The surface this nanobody covers is mostly helical, with a hydrophobic patch bordered by charged side chains and a proline-containing loop. It belongs to a Myb/SANT-like domain-containing protein from Papaver somniferum.

Target sequence: MAAFSTEEDVALIRAFYVVASEPLIGREMEGRVFWNRILEEFRASFGNNIERSTKSIQCRFTILKQNVKRYVGHVRVRCRGMAAGGYNVATAYHLGQAAYEEEGKIWRHGAVFEILKTQFGREYDPEFFHPPFKGNPEDGAEA

Starting nanobody: DVQLQASGGGSVQAGGSLRLSCVASQNISNFLNMGWYRQVPGSQRERVALISSKGTGYAGSVEGRFTISRDNAKNSIYLQMNNLKPEDSAVYYCRAMSFNIYWGQGTQVTVSS

This is the structural model for those sequences.
């Protein structure tokens, strides 16, 4: 089927946000019901004039999550290296993108990344690295 | 990255109360929702209570007896469990949802007749 556009990817992330922010009632928010609600909200962003299945938006969501997580990981490593490397945060983003693309994919999820960084902060903000719960206690000193 | 620490379990007599706590390693205002789940051996984990910026939700079996609350300053959610029954005995887990789902370690609740 047709590739997802940037507008569709953004609408999907926003639909996920809207639905996941609602309090669950009974068992309605298990798997299939949850994703059907996301599809309804997603389609509403286009006046119900878009044909995507529940499976296609689930699959796309997984792809977006994986790609953005990889990108953020690469940028975060470069942000941690700024002092030692003598470069600024803008350079850290360029180096992180380059590292991401060395793995064989073109980085094209900037709009989605900015939403996730704004909405989910610490998880998707590569400039924030306060990891006292991962590995050696010394690894958490950099923040 | 994100860690959740649940505590407050214990043993009580039927009709008693317990308060569970769950502390997150990050600002909980960044989660879309948080909640409490419970599991007895041999059964699937079931949702007990959920809290988000839009309100709260409860399983029918606990409504009126359990209250979920949130304290953003302490990065914590709580489950106040009143009028406990033997069927409430389970391991209770907290869960947080952002773009990912995170689970805490369980805390045992045991209600004796």

All structures and outcomes here are computed, not measured. Numbering runs sequentially along each chain, without an antibody scheme. Each round is compared with the parent sequence, meaning the best design so far.

## Round 1: G55→S

Binder G55, in CDR2, only grazes target P23. The predicted effect of G55→S on binding is strongly unfavorable. The model cannot place the variant confidently, so there are no contacts to interpret. Possibly the loop needs a backbone shape that glycine adopts most easily.

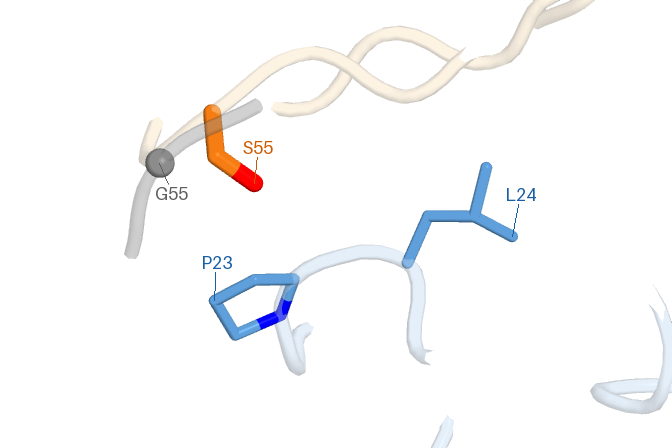
G55→S near target P23 and L24, with the old side chain gray, the new one orange and target residues blue. The close-ups each come from a single predicted structure, whose polar contacts are dashed; the text follows the consensus of the predictions, so the two can differ.

## Round 2: S52→W

In CDR2, S52 rests against target S21 and hydrogen-bonds to its backbone. From what the model says, S52→W likely diminishes binding. No reliable pose emerges, but tryptophan presumably cannot reproduce the short hydrogen bond of a serine hydroxyl.

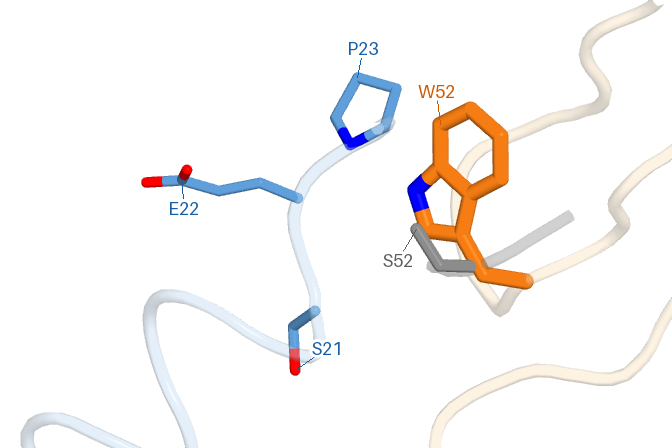
S52→W beside target S21, E22 and P23.

## Round 3: L50→F

L50, also in CDR2, lies against target P23. According to the prediction, L50→F makes the binder better at holding the target, and the replacement is kept.

F50 touches target E22 as well as P23, and binder Q5 picks up target F133. Aromatic rings often stack well on proline, so the broad, flat side chain probably suits this loop.

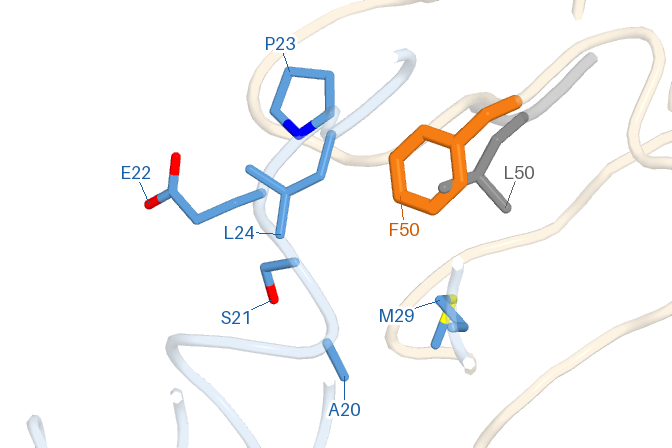
L50→F with target A20 through L24 and M29.

## Round 4: Q26→R

In the new parent sequence, CDR1 residue Q26 brushes target F120, R122 and E123. Carrying Q26→R, the binder is predicted to bind far worse. Repulsion from target R122 is conceivable, though without a trustworthy pose that remains a guess.

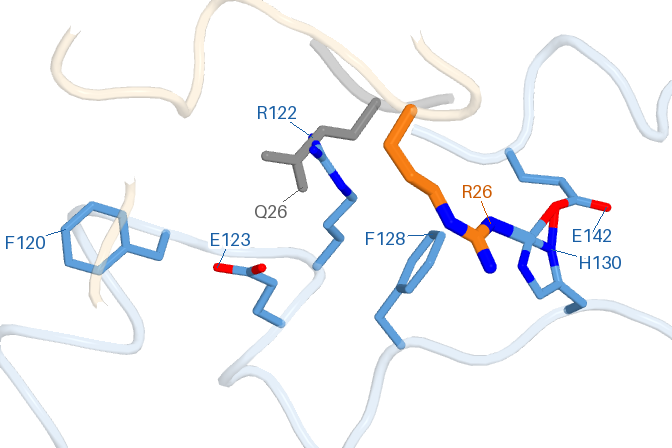
Q26→R near target F120, R122 and E123.

## Round 5: F50→I

Binder F50 covers target E22 and P23. For the F50→I variant, we'd expect weaker binding than the parent's. Isoleucine reaches only P23, just as leucine did, which suggests that the ring's shape matters beyond simple hydrophobicity.

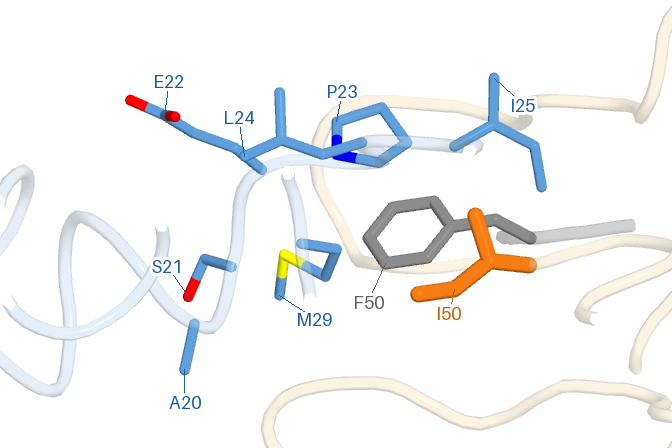
F50→I with target A20 through I25 and M29.

## Round 6: F99→L

CDR3 residue F99 sits among target I13, F16, F61, K65, L116, F120 and Y124, with a backbone hydrogen bond to K65. For this binder, F99→L helps predicted binding, and it joins the parent sequence.

Leucine keeps all those contacts except I13, while binder Q5 leaves target F133. The contacts alone don't explain the gain, but a smaller hydrophobic group may fit the pocket with less strain.

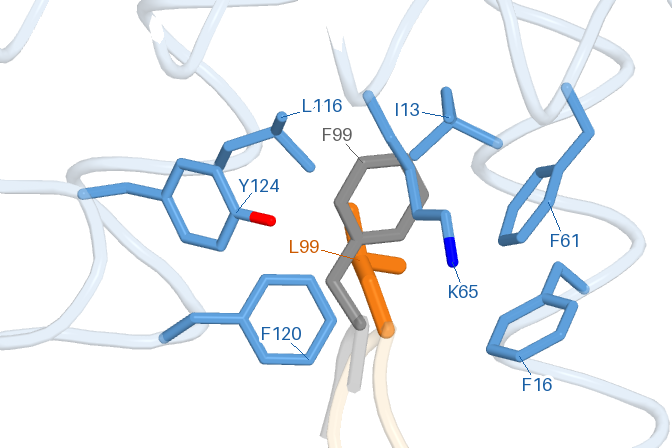
F99→L among target I13, F16, F61, K65, L116, F120 and Y124.

## Round 7: S52→I

Binder S52 still hydrogen-bonds to the backbone of target S21. The computed effect of S52→I on binding is very unfavorable.

Isoleucine touches target P23 instead, and the pose shifts. Binder R47, F50 and K54 lose their packing against target L24, E22 and S21 respectively, while binder M97 gains target M29. The small hydroxyl probably helps keep this whole face aligned.

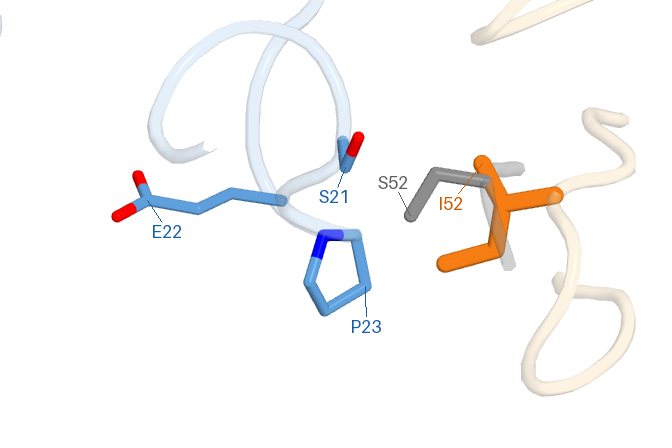
S52→I beside target S21, E22 and P23.

## Round 8: G57→A and N100→D

G57 in CDR2 scarcely reaches target I25, and N100 in CDR3 hydrogen-bonds to target K65. The model says that G57→A with N100→D likely enhances binding, so both carry forward.

A57 nestles against target P23 and L24, although binder R47 stops packing against L24. D100 forms salt bridges with target K65 and K69, despite the like charge of target E123 nearby. Added packing, charge pairing or both could be responsible.

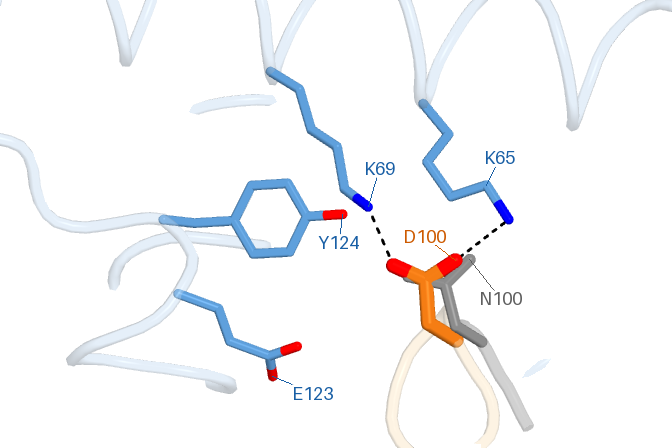
N100→D with target K65, K69, E123 and Y124.

## Round 9: G55→V

Binder G55 remains in marginal contact with target P23. According to the prediction, G55→V leaves the binder worse at holding the target.

Valine does pack against P23, and binder M97 gains target A20, but binder R47 and F50 lose packing against target I25 and S21 respectively. Since the smaller serine also did poorly, backbone geometry seems a likelier cause than bulk alone.

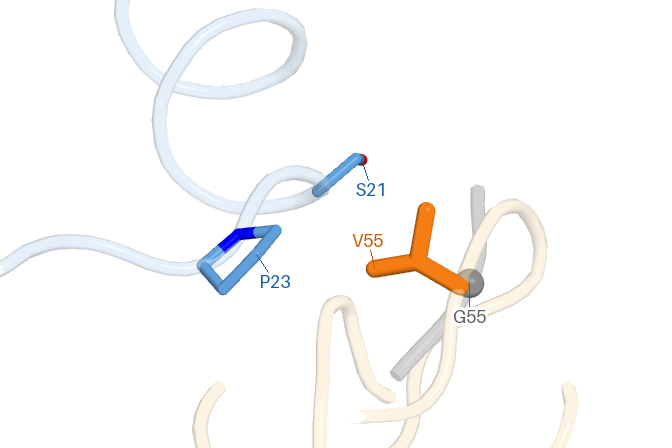
G55→V next to target S21 and P23.

## Round 10: N33→F

CDR1 residue N33 hydrogen-bonds to the backbone of target A20. With N33→F, modelled binding is much poorer than the parent's, and no dependable pose is found. The ring cannot make that side-chain hydrogen bond and may also be too large for the site.

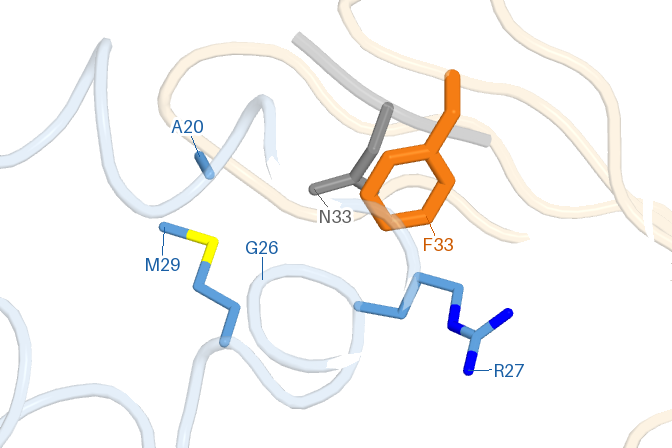
N33→F near target A20, G26, R27 and M29.

## Round 11: L99→D

Binder L99 fills the pocket formed by target F16, F61, K65, L116, F120 and Y124. For L99→D, we'd expect far weaker binding than the parent's.

Aspartate gains a salt bridge to target K69 and a hydrogen bond to Y124, but abandons F16, F61 and L116 and sits near the negative E123. Binder V2 and S98 also lose interactions with E123. The new polar bonds apparently cannot pay for putting a charge in a greasy pocket.

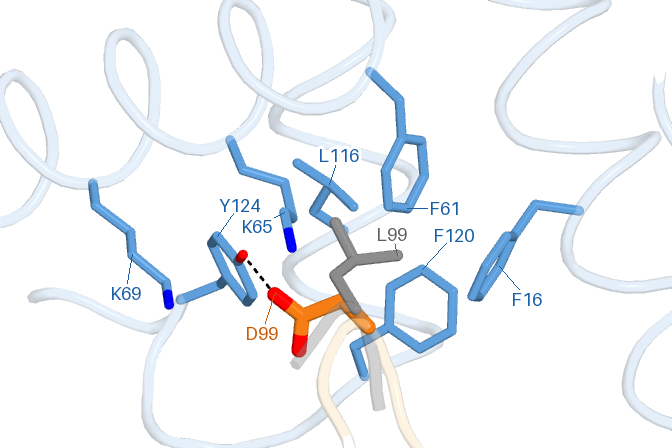
L99→D among target F16, F61, K65, K69, L116, F120 and Y124.

## Round 12: S29→Q, F50→S and M97→F

Binder S29 in CDR1 has no stable target contact, F50 covers target S21 through P23, and M97 in CDR3 touches target F16 and F34. Together, these replacements severely hinder predicted binding.

The pose shifts. Q29 stays unengaged, S50 hydrogen-bonds to the backbone of target P23, and F97 meets target A20 and M29 instead. Binder R47 loses packing too. Removing the ring at 50 plausibly contributes, but its share cannot be separated.

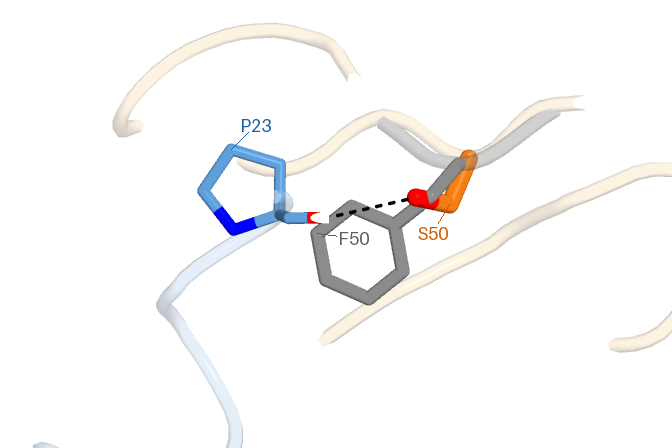
F50→S beside target P23, with the old binder laid onto the new pose.

## Round 13: A57→G and L99→F

Binder A57 contacts target P23 and L24, and binder L99 occupies the hydrophobic pocket. Restoring both starting residues has an unfavorable computed effect on binding.

G57 only skims target P23, and F99 regains target I13. Binder R47 loses its hold on target L24, I25 and M29. The result agrees with the preference for leucine in round 6, without showing how much alanine matters.

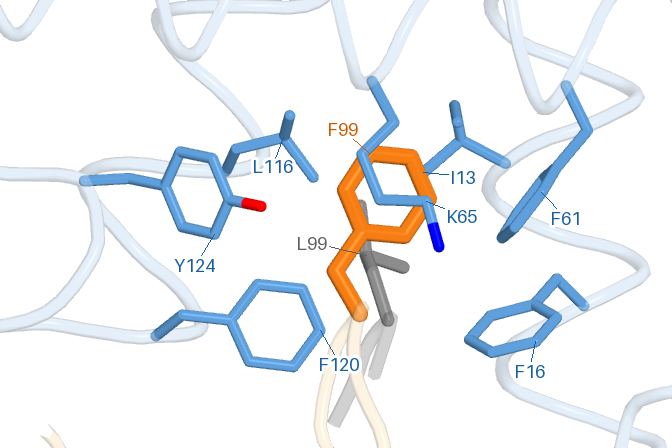
L99→F among target I13, F16, F61, K65, L116, F120 and Y124.

## Round 14: S29→F, S52→G and L99→A

On the binder, S29 lacks a steady partner, S52 bonds to target S21, and L99 sits in the pocket. Going by the model, this combination likely diminishes binding greatly.

Neither F29 nor G52 makes a lasting target contact, and A99 falls short of target F16, F61 and L116. The lost hydrogen bond and the underfilled pocket are both reasonable suspects.

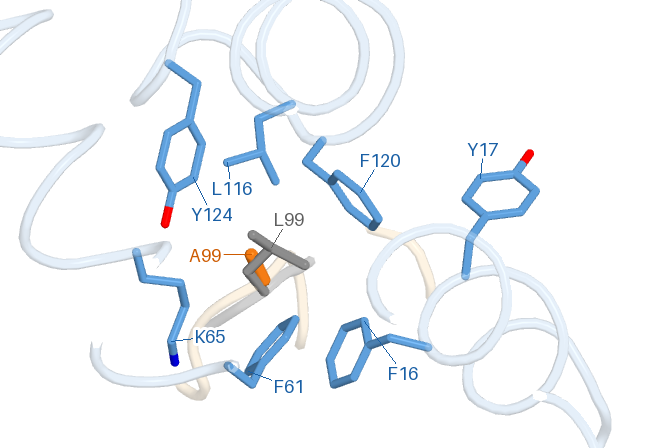
L99→A among target F16, Y17, F61, K65, L116, F120 and Y124.

## Round 15: N30→E, K54→R and S98→T

N30 in CDR1 touches target F120, and K54 in CDR2 touches target S21. S98 in CDR3 contacts target F120 and hydrogen-bonds to E123. The prediction has these replacements making the binder better at holding the target, and all three enter the parent sequence.

Binder E30 packs against target G121 and hydrogen-bonds to the backbone of R122, while its own backbone bonds to target Q119. R54 adds target E22 and a hydrogen bond to the backbone of V18. T98 keeps serine's interactions and adds packing against target E123.

Elsewhere, the backbone of binder S29 bonds to target Q119, and the target's own E30 gains a salt bridge with binder R95 and contact with binder I101. The benefit may be spread across the interface, and no single replacement can be credited.

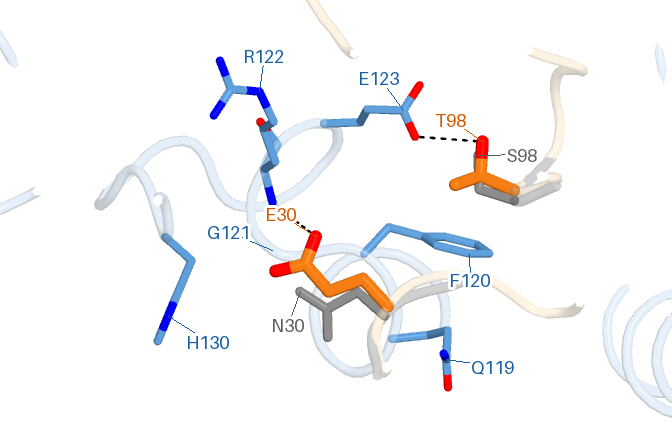
N30→E and S98→T with target Q119 through E123 and H130.

## Round 16: E30→H

Binder E30 engages target Q119, G121 and R122. Carrying E30→H, the binder is expected to bind worse than its parent.

Histidine touches only target F120, and binder D1, V2 and S29 lose interactions along the same stretch. Glutamate seems to organize this edge of the interface, perhaps helped by the positive charge on target R122.

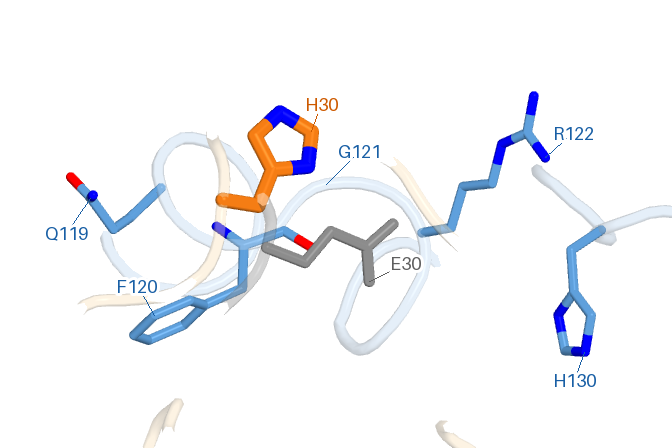
E30→H with target Q119 through R122 and H130.

## Round 17: F50→L and D100→G

Binder F50 spans target S21 through P23, while binder D100 pairs with target K65 and K69. For this variant, we'd expect binding far weaker than the parent's.

L50 retains only target P23, and G100 has no persistent contact. Round 3 already favors the ring at 50, and losing the salt bridges probably adds to the cost.

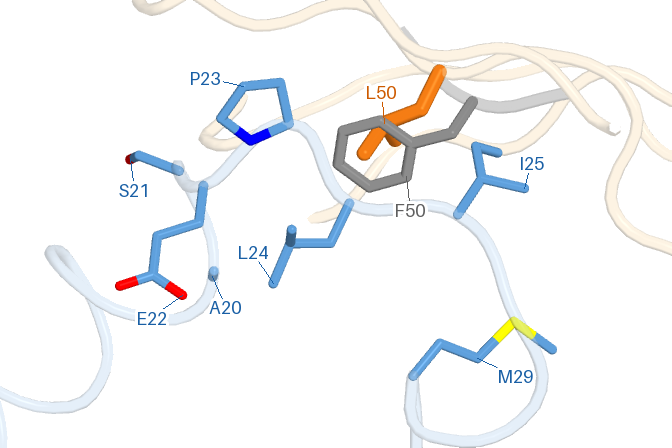
F50→L with target A20 through I25 and M29.

## Round 18: E30→L and M97→F

Binder E30 bonds to target Q119 and R122 and touches G121, while binder M97 lies against target F16 and F34. In the model, this pair of replacements greatly hinders binding.

L30 keeps target G121 but loses the hydrogen bonds, and binder S29 and L32 let go of target Q119. F97 keeps methionine's partners and adds target A20. The disrupted polar network echoes round 16, though crowding at 97 could also contribute.

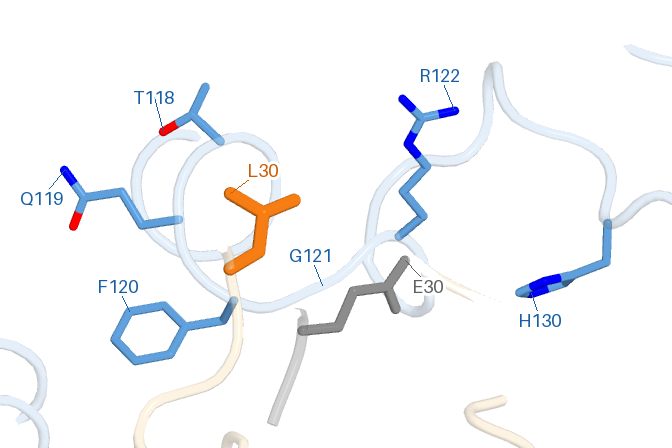
E30→L with target T118 through R122 and H130.

## What the predictions favor

The best design is the one from round 15, with far better predicted binding than the start and a confidently modelled interface. It carries N30→E, L50→F, K54→R, G57→A, S98→T, F99→L and N100→D.

Final sequence: DVQLQASGGGSVQAGGSLRLSCVASQNISEFLNMGWYRQVPGSQRERVAFISSRGTAYAGSVEGRFTISRDNAKNSIYLQMNNLKPEDSAVYYCRAMTLDIYWGQGTQVTVSS

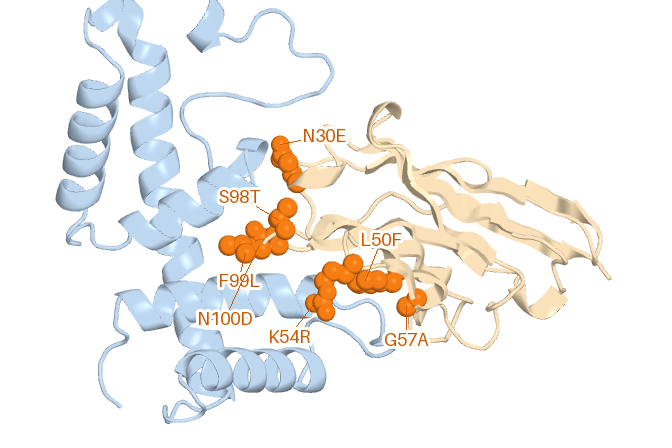
The final complex, with the target pale blue, the binder pale orange and side chains that differ from the start as orange spheres.

The predictions favor a binder with a medium-sized hydrophobic side chain at 99, leucine among those tried, for the pocket around target F16, F61 and L116. They also favor an aromatic ring at 50 over target P23. Nearby, binder N33 and S52 are best left small and polar to bond with the target backbone, and position 55 is best left as glycine.

At the rim, glutamate at binder 30 suits target Q119 through R122. An acidic residue at 100, facing target K65 and K69, also belongs to the favored set, as do binder R54, A57 and T98, although these were only tested in combinations.

By the same predictions, avoid a negative charge at 99, aliphatic residues at 50, bulky hydrophobic groups at 33 or 52, and arginine at 26. Alanine at 99 and phenylalanine at 97 are suspect too, on the weaker evidence of combined replacements.